Our target is a bacterial MmcQ/YjbR family DNA-binding protein, and our binder is a nanobody, numbered sequentially along its chain. Every structure and outcome here is computed, not measured.

The target: MDLERARRFALSLPEAAEAPHFNYTSFRVAGKIFATAPPEGTHLHVFVDEEQREAALAIEPGFLEKLHWGKQVLGLRVTLAKAKPKFVESLLRQAWARKAPKRLL

The starting design: QVQLVESGGGSVQAGGSLRLSCAASGNVSGIAIFGWFRQAPGKEREGVAALDLSYGTTYYADSVKGRFTVSLDNAKNTVYLQMNSLKPEDTALYYCAAPVVHFPDGGNDFDFDNYWGQGTQVTVSA

Modelled complex:
């Protein structure tokens, strides 16, 4: 999977928008980040909760790892070159749903 | 809350060097990225360099790559920007910034607050 496919899917979600986040690209709904992409285009960061994260790691450990933010774990880091596109798209929808206003759910 | 204070700006001739500092204080445990930004008169603020502490990576804008180096002194919670081979187009107000994670309702939900320094002026004369 490449970053452009991930970007297109993220932006297809209701009211999703793209904006800069330091040197990263961010994907937002109602101003809240649900995913980011580092500038190298090799990884995607998907902000899912602990239950979603642990379930995904059990299923697809080959292209997923914990997303670290200092001492916090905020979701999943995806290695795009190895990633199964439909699985990543499911993660993006889960992350979007956690930040979306209730009227969109 | 986090405070960021830049220092080390000044005036130099083209080809010169400066080292900027960004000292972080307050609840610094929530910082995993430091960014250096600059804004020249009449231009939009642009990213210059970043240090990602979680993955040990650095980022540089193409315009400064090979001339600027970002580094960290963990003991002082201070990030540096070493600027070599300075050019007149590097003239700008330089800021450091950090996104800090917070949990607005104390639970699993989180977001980022972006903290910015006041800036330090760099002026490069021909």
């Amino acid at each position: 999977m490449d970053l452009e496919r991930a970007r297109r899917f993220a932006l297809s979600l209701p009211e999703a928008a793209e904006a800069p986040h330091f040197n990263y690209t961010s994907f937002r709904v109602a101003g809240k980040i649900f995913a980011t992409a580092p500038p190298e285009g090799t990884h995607l960061h998907v902000f899912v909760d602990e239950e979603q994260r642990e379930a995904a790691l059990a299923i697809e450990p080959g292209f997923l790892e914990k997303l670290h933010w200092g001492k916090q774990v905020l979701g999943l880091r995806v290695t795009l070159a190895k990633a199964k596109p439909k699985f990543v798209e499911s993660l993006l929808r889960q992350a979007w749903a956690r930040k979306a206003p209730k009227r969109l759910l | 809350q986090v405070q960021l204070v830049e220092s080390g700006g000044g005036s130099v001739q083209a080809g010169g060097s400066l080292r900027l500092s960004c000292a972080a204080s307050g609840n610094v445990s929530g910082i995993a990225i430091f960014g250096w930004f600059r804004q020249a008169p009449g231009k939009e603020r642009e990213g210059v360099a970043a240090l990602d502490l979680s993955y040990g990576t650095t980022y540089y804008a193409d315009s400064v790559k090979g001339r600027f180096t970002v580094s960290l002194d963990n003991a002082k919670n201070t990030v540096y920007l070493q600027m070599n081979s300075l050019k007149p187009e590097d003239t700008a107000l330089y800021y450091c910034a950090a996104p800090v994670v917070h949990f607005p309702d104390g639970g699993n939900d989180f977001d980022f607050d972006n903290y910015w320094g006041q800036g330090t002026q760099v002026t490069v004369s021909a």

CDR1 rests against target Y24 and W69, while CDR2 stretches from target N23 across to R77. CDR3 covers a largely hydrophobic surface, including target F22, F47 and L74, and forms salt bridges with target K32 and K99. Each trial mutates the template, our best design so far, which changes only when we say so.

## Trial 1

We begin with F to E at position 110. This CDR3 phenylalanine lies against target F47 and L74, its backbone hydrogen-bonding to K99.

The modelled complex seems far more loosely bound, with no reliable placement of the binder. A charge probably cannot replace a ring against these nonpolar partners.

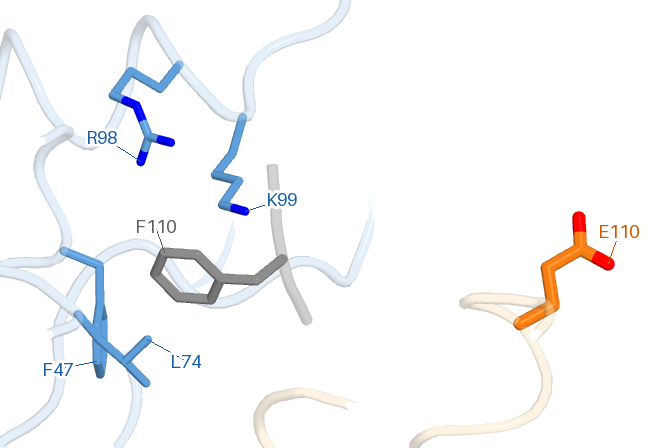
F to E at 110, overlaid on the earlier pose near target F47 and L74, with the old side chain gray, the new orange and target residues blue. Here and below, any dashes link polar atoms that lie close in one sampled model; the text counts only contacts that most of the models share.

## Trial 2

Next come G to R at position 35, S to A at 54, Y to I at 55 and D to Y at 111. Binder G35 grazes target F22, S54 and Y55 hydrogen-bond to the backbone around target H68, and D111 pairs with target K32.

This variant is predicted to bind much worse, and its pose is uncertain. Several polar groups disappear together, so we cannot isolate a cause.

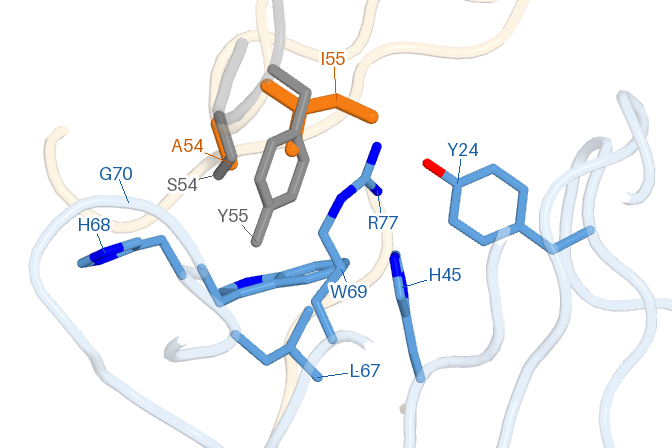
Y to I at 55 and S to A at 54, overlaid on the earlier pose near target H68 and R77.

## Trial 3

Now take G to S at position 30 and V to G at 101. The glycine's backbone hydrogen-bonds to target W69, and the valine touches W69 and L74.

With both in place, the binder falls far behind the template in prediction, finding no dependable pose. Lost hydrophobic cover is plausible, but either mutation could be responsible.

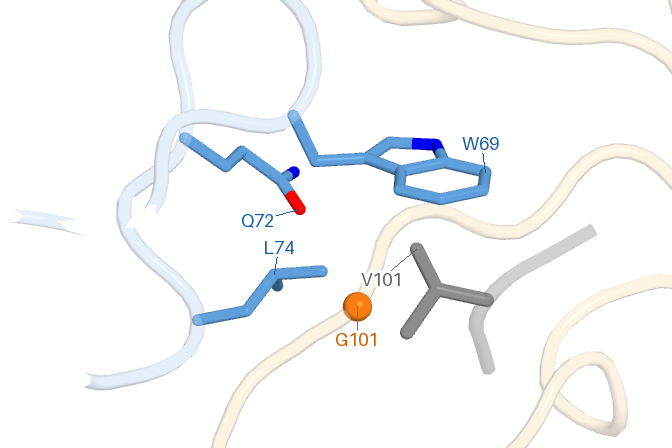
V to G at 101, near target W69 and L74.

## Trial 4

We try Y to N at position 59, which touches target N23 and P39, and N to D at 114, beside target F22.

Assuming the binder acquires both, the complex is expected to be more stable, and this becomes the template. Both new residues keep the same partners, so the contacts leave the gain unexplained.

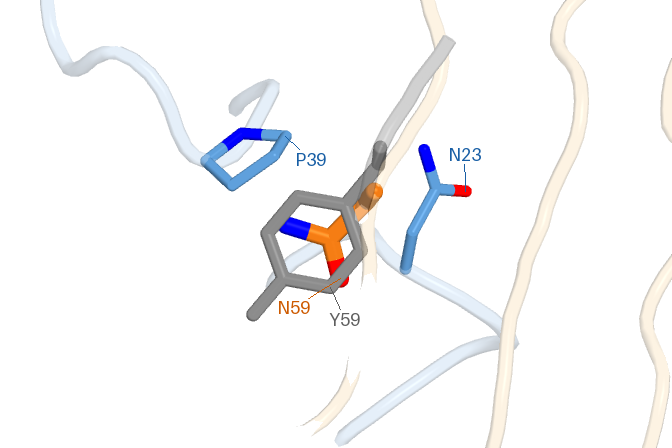
Y to N at 59, near target N23 and P39.

## Trial 5

Consider D to E at position 52, where the CDR2 aspartate hydrogen-bonds to target Y24.

The model says this weakens the interface. Glutamate touches Y24 but loses the bond, perhaps because its extra carbon misplaces the carboxylate.

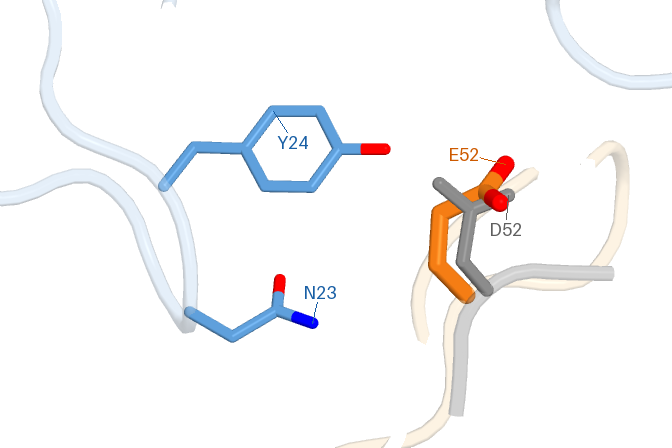
D to E at 52, near target Y24.

## Trial 6

Also in CDR2, we make T to I at position 57, which only brushes target E40.

The predicted complex seems about as tightly bound, and the template stays. Isoleucine reaches target Y24 and P39, while binder F112 loses target H21, so the changes may cancel.

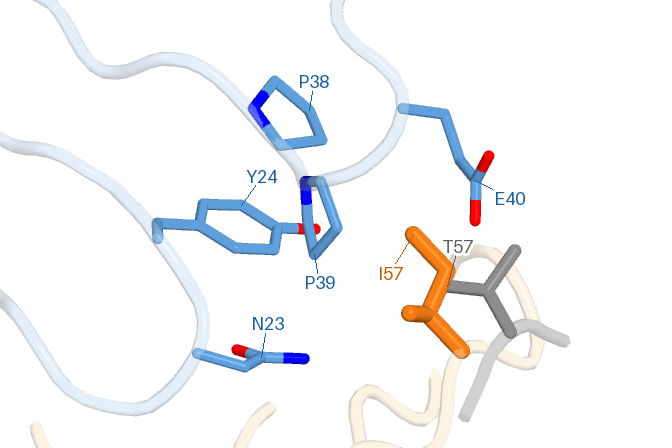
T to I at 57, near target Y24, P39 and E40.

## Trial 7

Here we combine Y to F at position 55, P to A at 99, V to I at 101 and P to Y at 104. Binder Y55 meets target H45, L67, H68 and R77; P99 meets H21, F22 and W69; V101 meets W69 and L74; P104 has no steady partner.

This variant is predicted to bind better and becomes the template. Binder F55 keeps target H45 and R77, A99 keeps F22, I101 keeps both partners, and Y104 hydrogen-bonds to K99. Contacts around target W69 also reshuffle. The fit may improve, but no single mutation earns the credit.

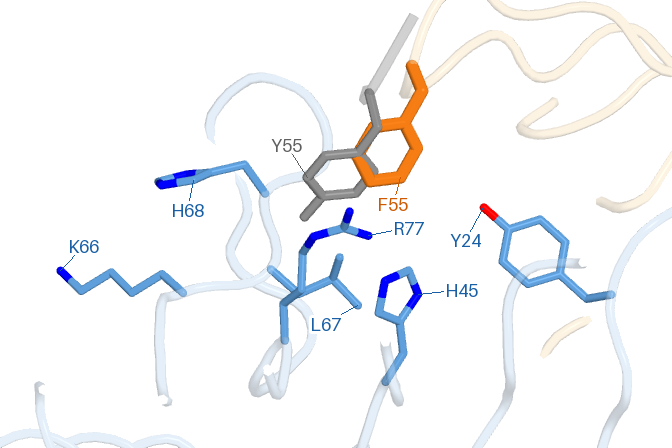
Y to F at 55, near target H45 and R77.

## Trial 8

In CDR1 we make I to Y at position 31 and A to I at 32. Binder A32 rests on target W69, which I31 skims.

With these in place, the binder is predicted to underperform the template badly. Both new residues contact W69, Y31 through a backbone hydrogen bond, but binder L53 and S54 lose it, and Y104 loses target K99. The combined bulk may crowd the site.

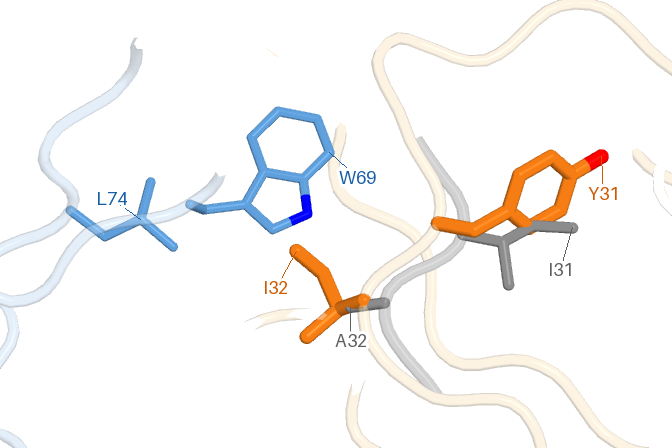
A to I at 32 and I to Y at 31, near target W69.

## Trial 9

Now we try A to D at position 32 alone, where alanine touches target W69.

Given this mutation, the complex is expected to be more stable, and we carry it forward as the template. Binder D32 and S54 now hydrogen-bond to W69, apparently outweighing some lost nonpolar contacts. Tryptophan's ring NH is a natural partner for a carboxylate.

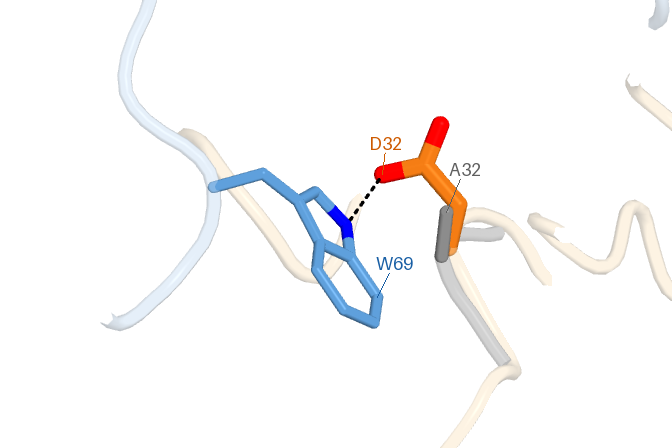
A to D at 32, near target W69.

## Trial 10

We combine F to D at position 34, F to Y at 103, F to I at 110 and D to G at 114. Binder F34 and D114 graze target F22, F103 covers W69, Q72 and L74, and F110 covers F47 and L74.

The model says the interface weakens sharply, and cannot settle on a pose. Altering so many aromatic residues may disturb both fold and fit.

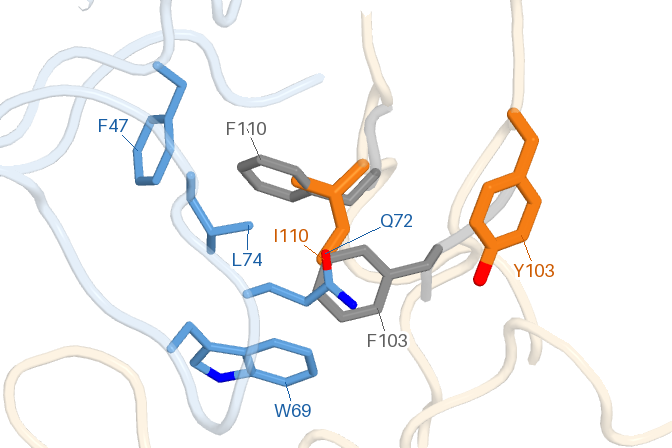
F to I at 110 and F to Y at 103, near target F47, W69 and L74.

## Trial 11

Next is A to Y at position 97, at the base of CDR3, against target F22.

The computed complex seems much more loosely bound. Tyrosine hydrogen-bonds to the F22 backbone, but binder I33 and D52 lose their hold on target Y24, and A50 loses N23. The large ring probably displaces its neighbors.

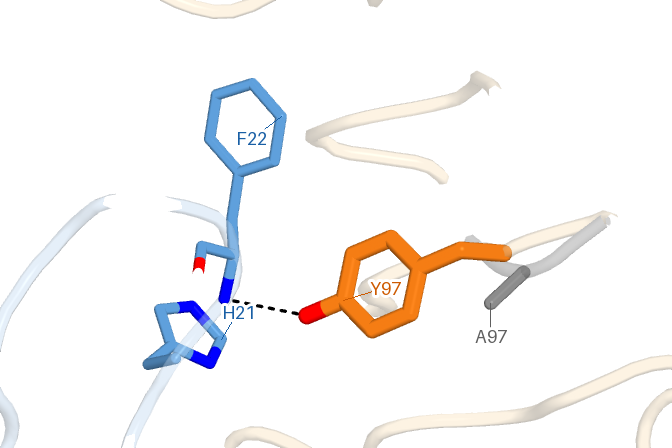
A to Y at 97, near target H21 and F22.

## Trial 12

We make G to S at position 30, I to S at 31, D to E at 109 and F to Y at 110. The first two brush target W69, D109 forms salt bridges with target R98 and K99, and F110 lies on F47 and L74.

This variant is predicted to bind far worse, with no trustworthy pose. The CDR3 mutations preserve charge and aromaticity, but we cannot separate their effects from CDR1's.

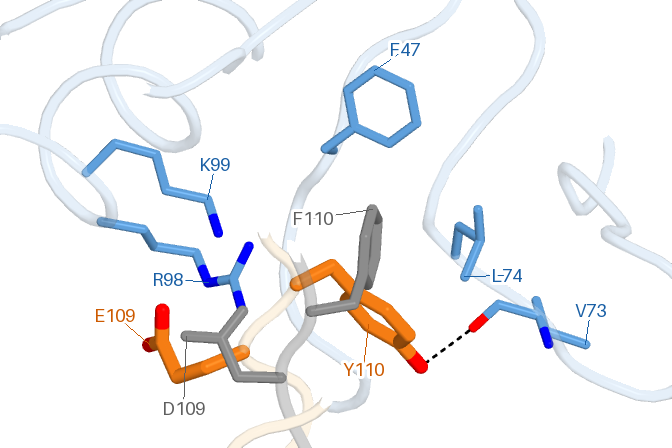
F to Y at 110 and D to E at 109, near target F47, R98 and K99.

## Trial 13

Now consider D to N at position 109, the partner of target R98 and K99.

With asparagine in place, the binder trails the template by a wide predicted margin. Hydrogen bonds replace both salt bridges, and binder F55 loses target R77. Charge likely helps beside this basic pair.

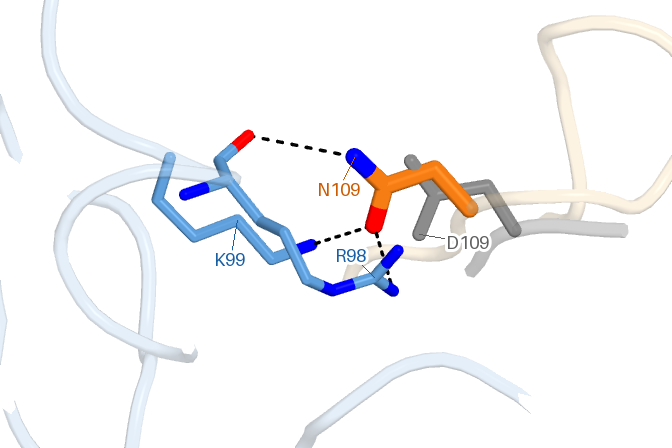
D to N at 109, near target R98 and K99.

## Trial 14

We try I to R at position 33, where the binder's isoleucine nestles against target F22 and Y24.

Assuming this mutation, the complex is expected to be far less stable. The binder adopts a different pose, and arginine finds no steady partner. A long, charged side chain seems unsuited to this aromatic spot.

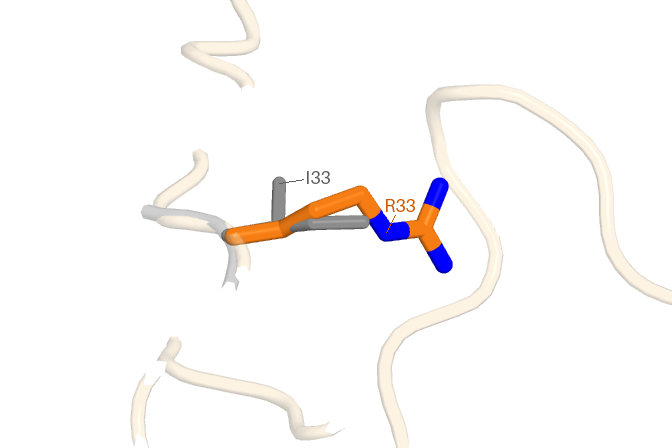
I to R at 33, with the old binder overlaid on the new pose and no target residue close enough to draw.

## Trial 15

Nearby, we make G to F at position 35, which is in light contact with target F22.

The model says this greatly weakens the interface. The ring reaches F22, but the pose shifts, and binder I33 loses target F22 and Y24. Glycine probably leaves room that F22 needs.

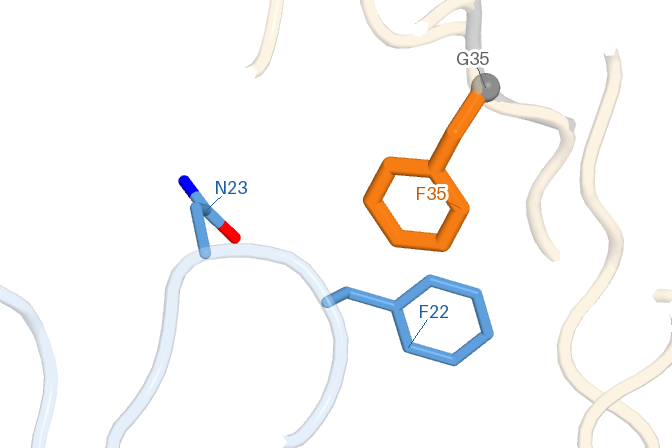
G to F at 35, with the old binder overlaid on the new pose near target F22 and N23.

## Trial 16

Take F to Y at position 112, which sits against target H21, I33 and F47.

The modelled complex seems far more loosely bound. Tyrosine keeps the same partners, so the contacts offer no explanation, though burying a hydroxyl could be costly.

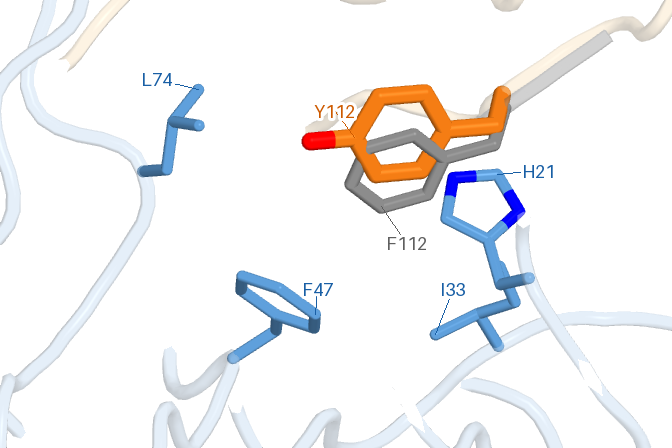
F to Y at 112, near target H21, I33 and F47.

## Trial 17

We pair D to T at position 109 with F to V at 110. These residues engage target R98 and K99, and F47 and L74, respectively.

This variant is predicted to bind worse. Threonine hydrogen-bonds to R98, and valine keeps L74 and the backbone bond to K99, but the salt bridges and F47 contact go. Either loss could matter. The drop is milder than with asparagine at 109 alone, so charge is not the whole story.

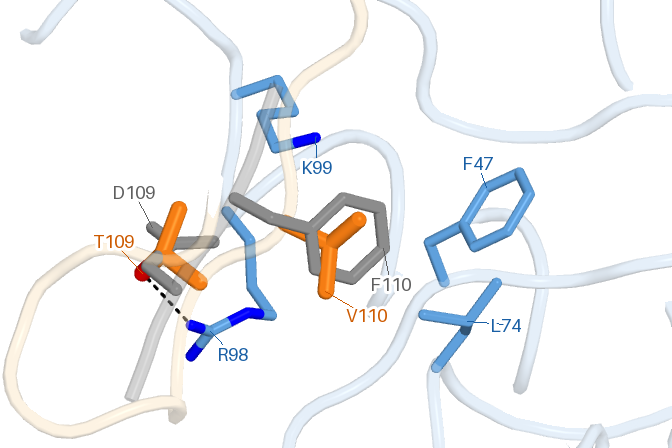
F to V at 110 and D to T at 109, near target F47, L74, R98 and K99.

## What the target wants

The best design comes from trial 9 and carries D32, F55, N59, A99, I101, Y104 and D114. It is predicted to bind far better than the start, with a confidently modelled interface.

Its sequence: QVQLVESGGGSVQAGGSLRLSCAASGNVSGIDIFGWFRQAPGKEREGVAALDLSFGTTNYADSVKGRFTVSLDNAKNTVYLQMNSLKPEDTALYYCAAAVIHFYDGGNDFDFDDYWGQGTQVTVSA

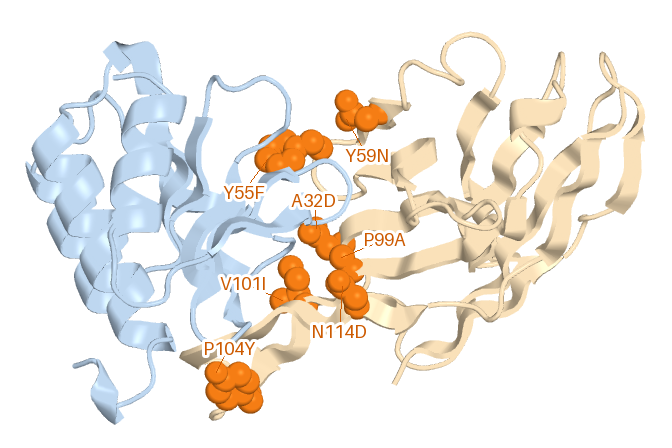
The final complex, with the target pale blue, the binder pale orange and the mutated side chains as orange spheres.

The predictions favor phenylalanines at binder positions 110 and 112 against the hydrophobic patch around target F47, with aspartate at 109 facing target R98 and K99. Binder D111 adds salt bridges to target K32 and K99, though it is never tested alone.

Around target F22 and Y24, they favor isoleucine at binder position 33, small residues at 35 and 97, and a short hydrogen-bonding aspartate at 52. Target W69 appears to welcome aspartate at binder position 32, alongside the nonpolar I101 and F103.

They disfavor bulk at binder positions 35 and 97, charge at 33 or 110, and even an added hydroxyl at 112.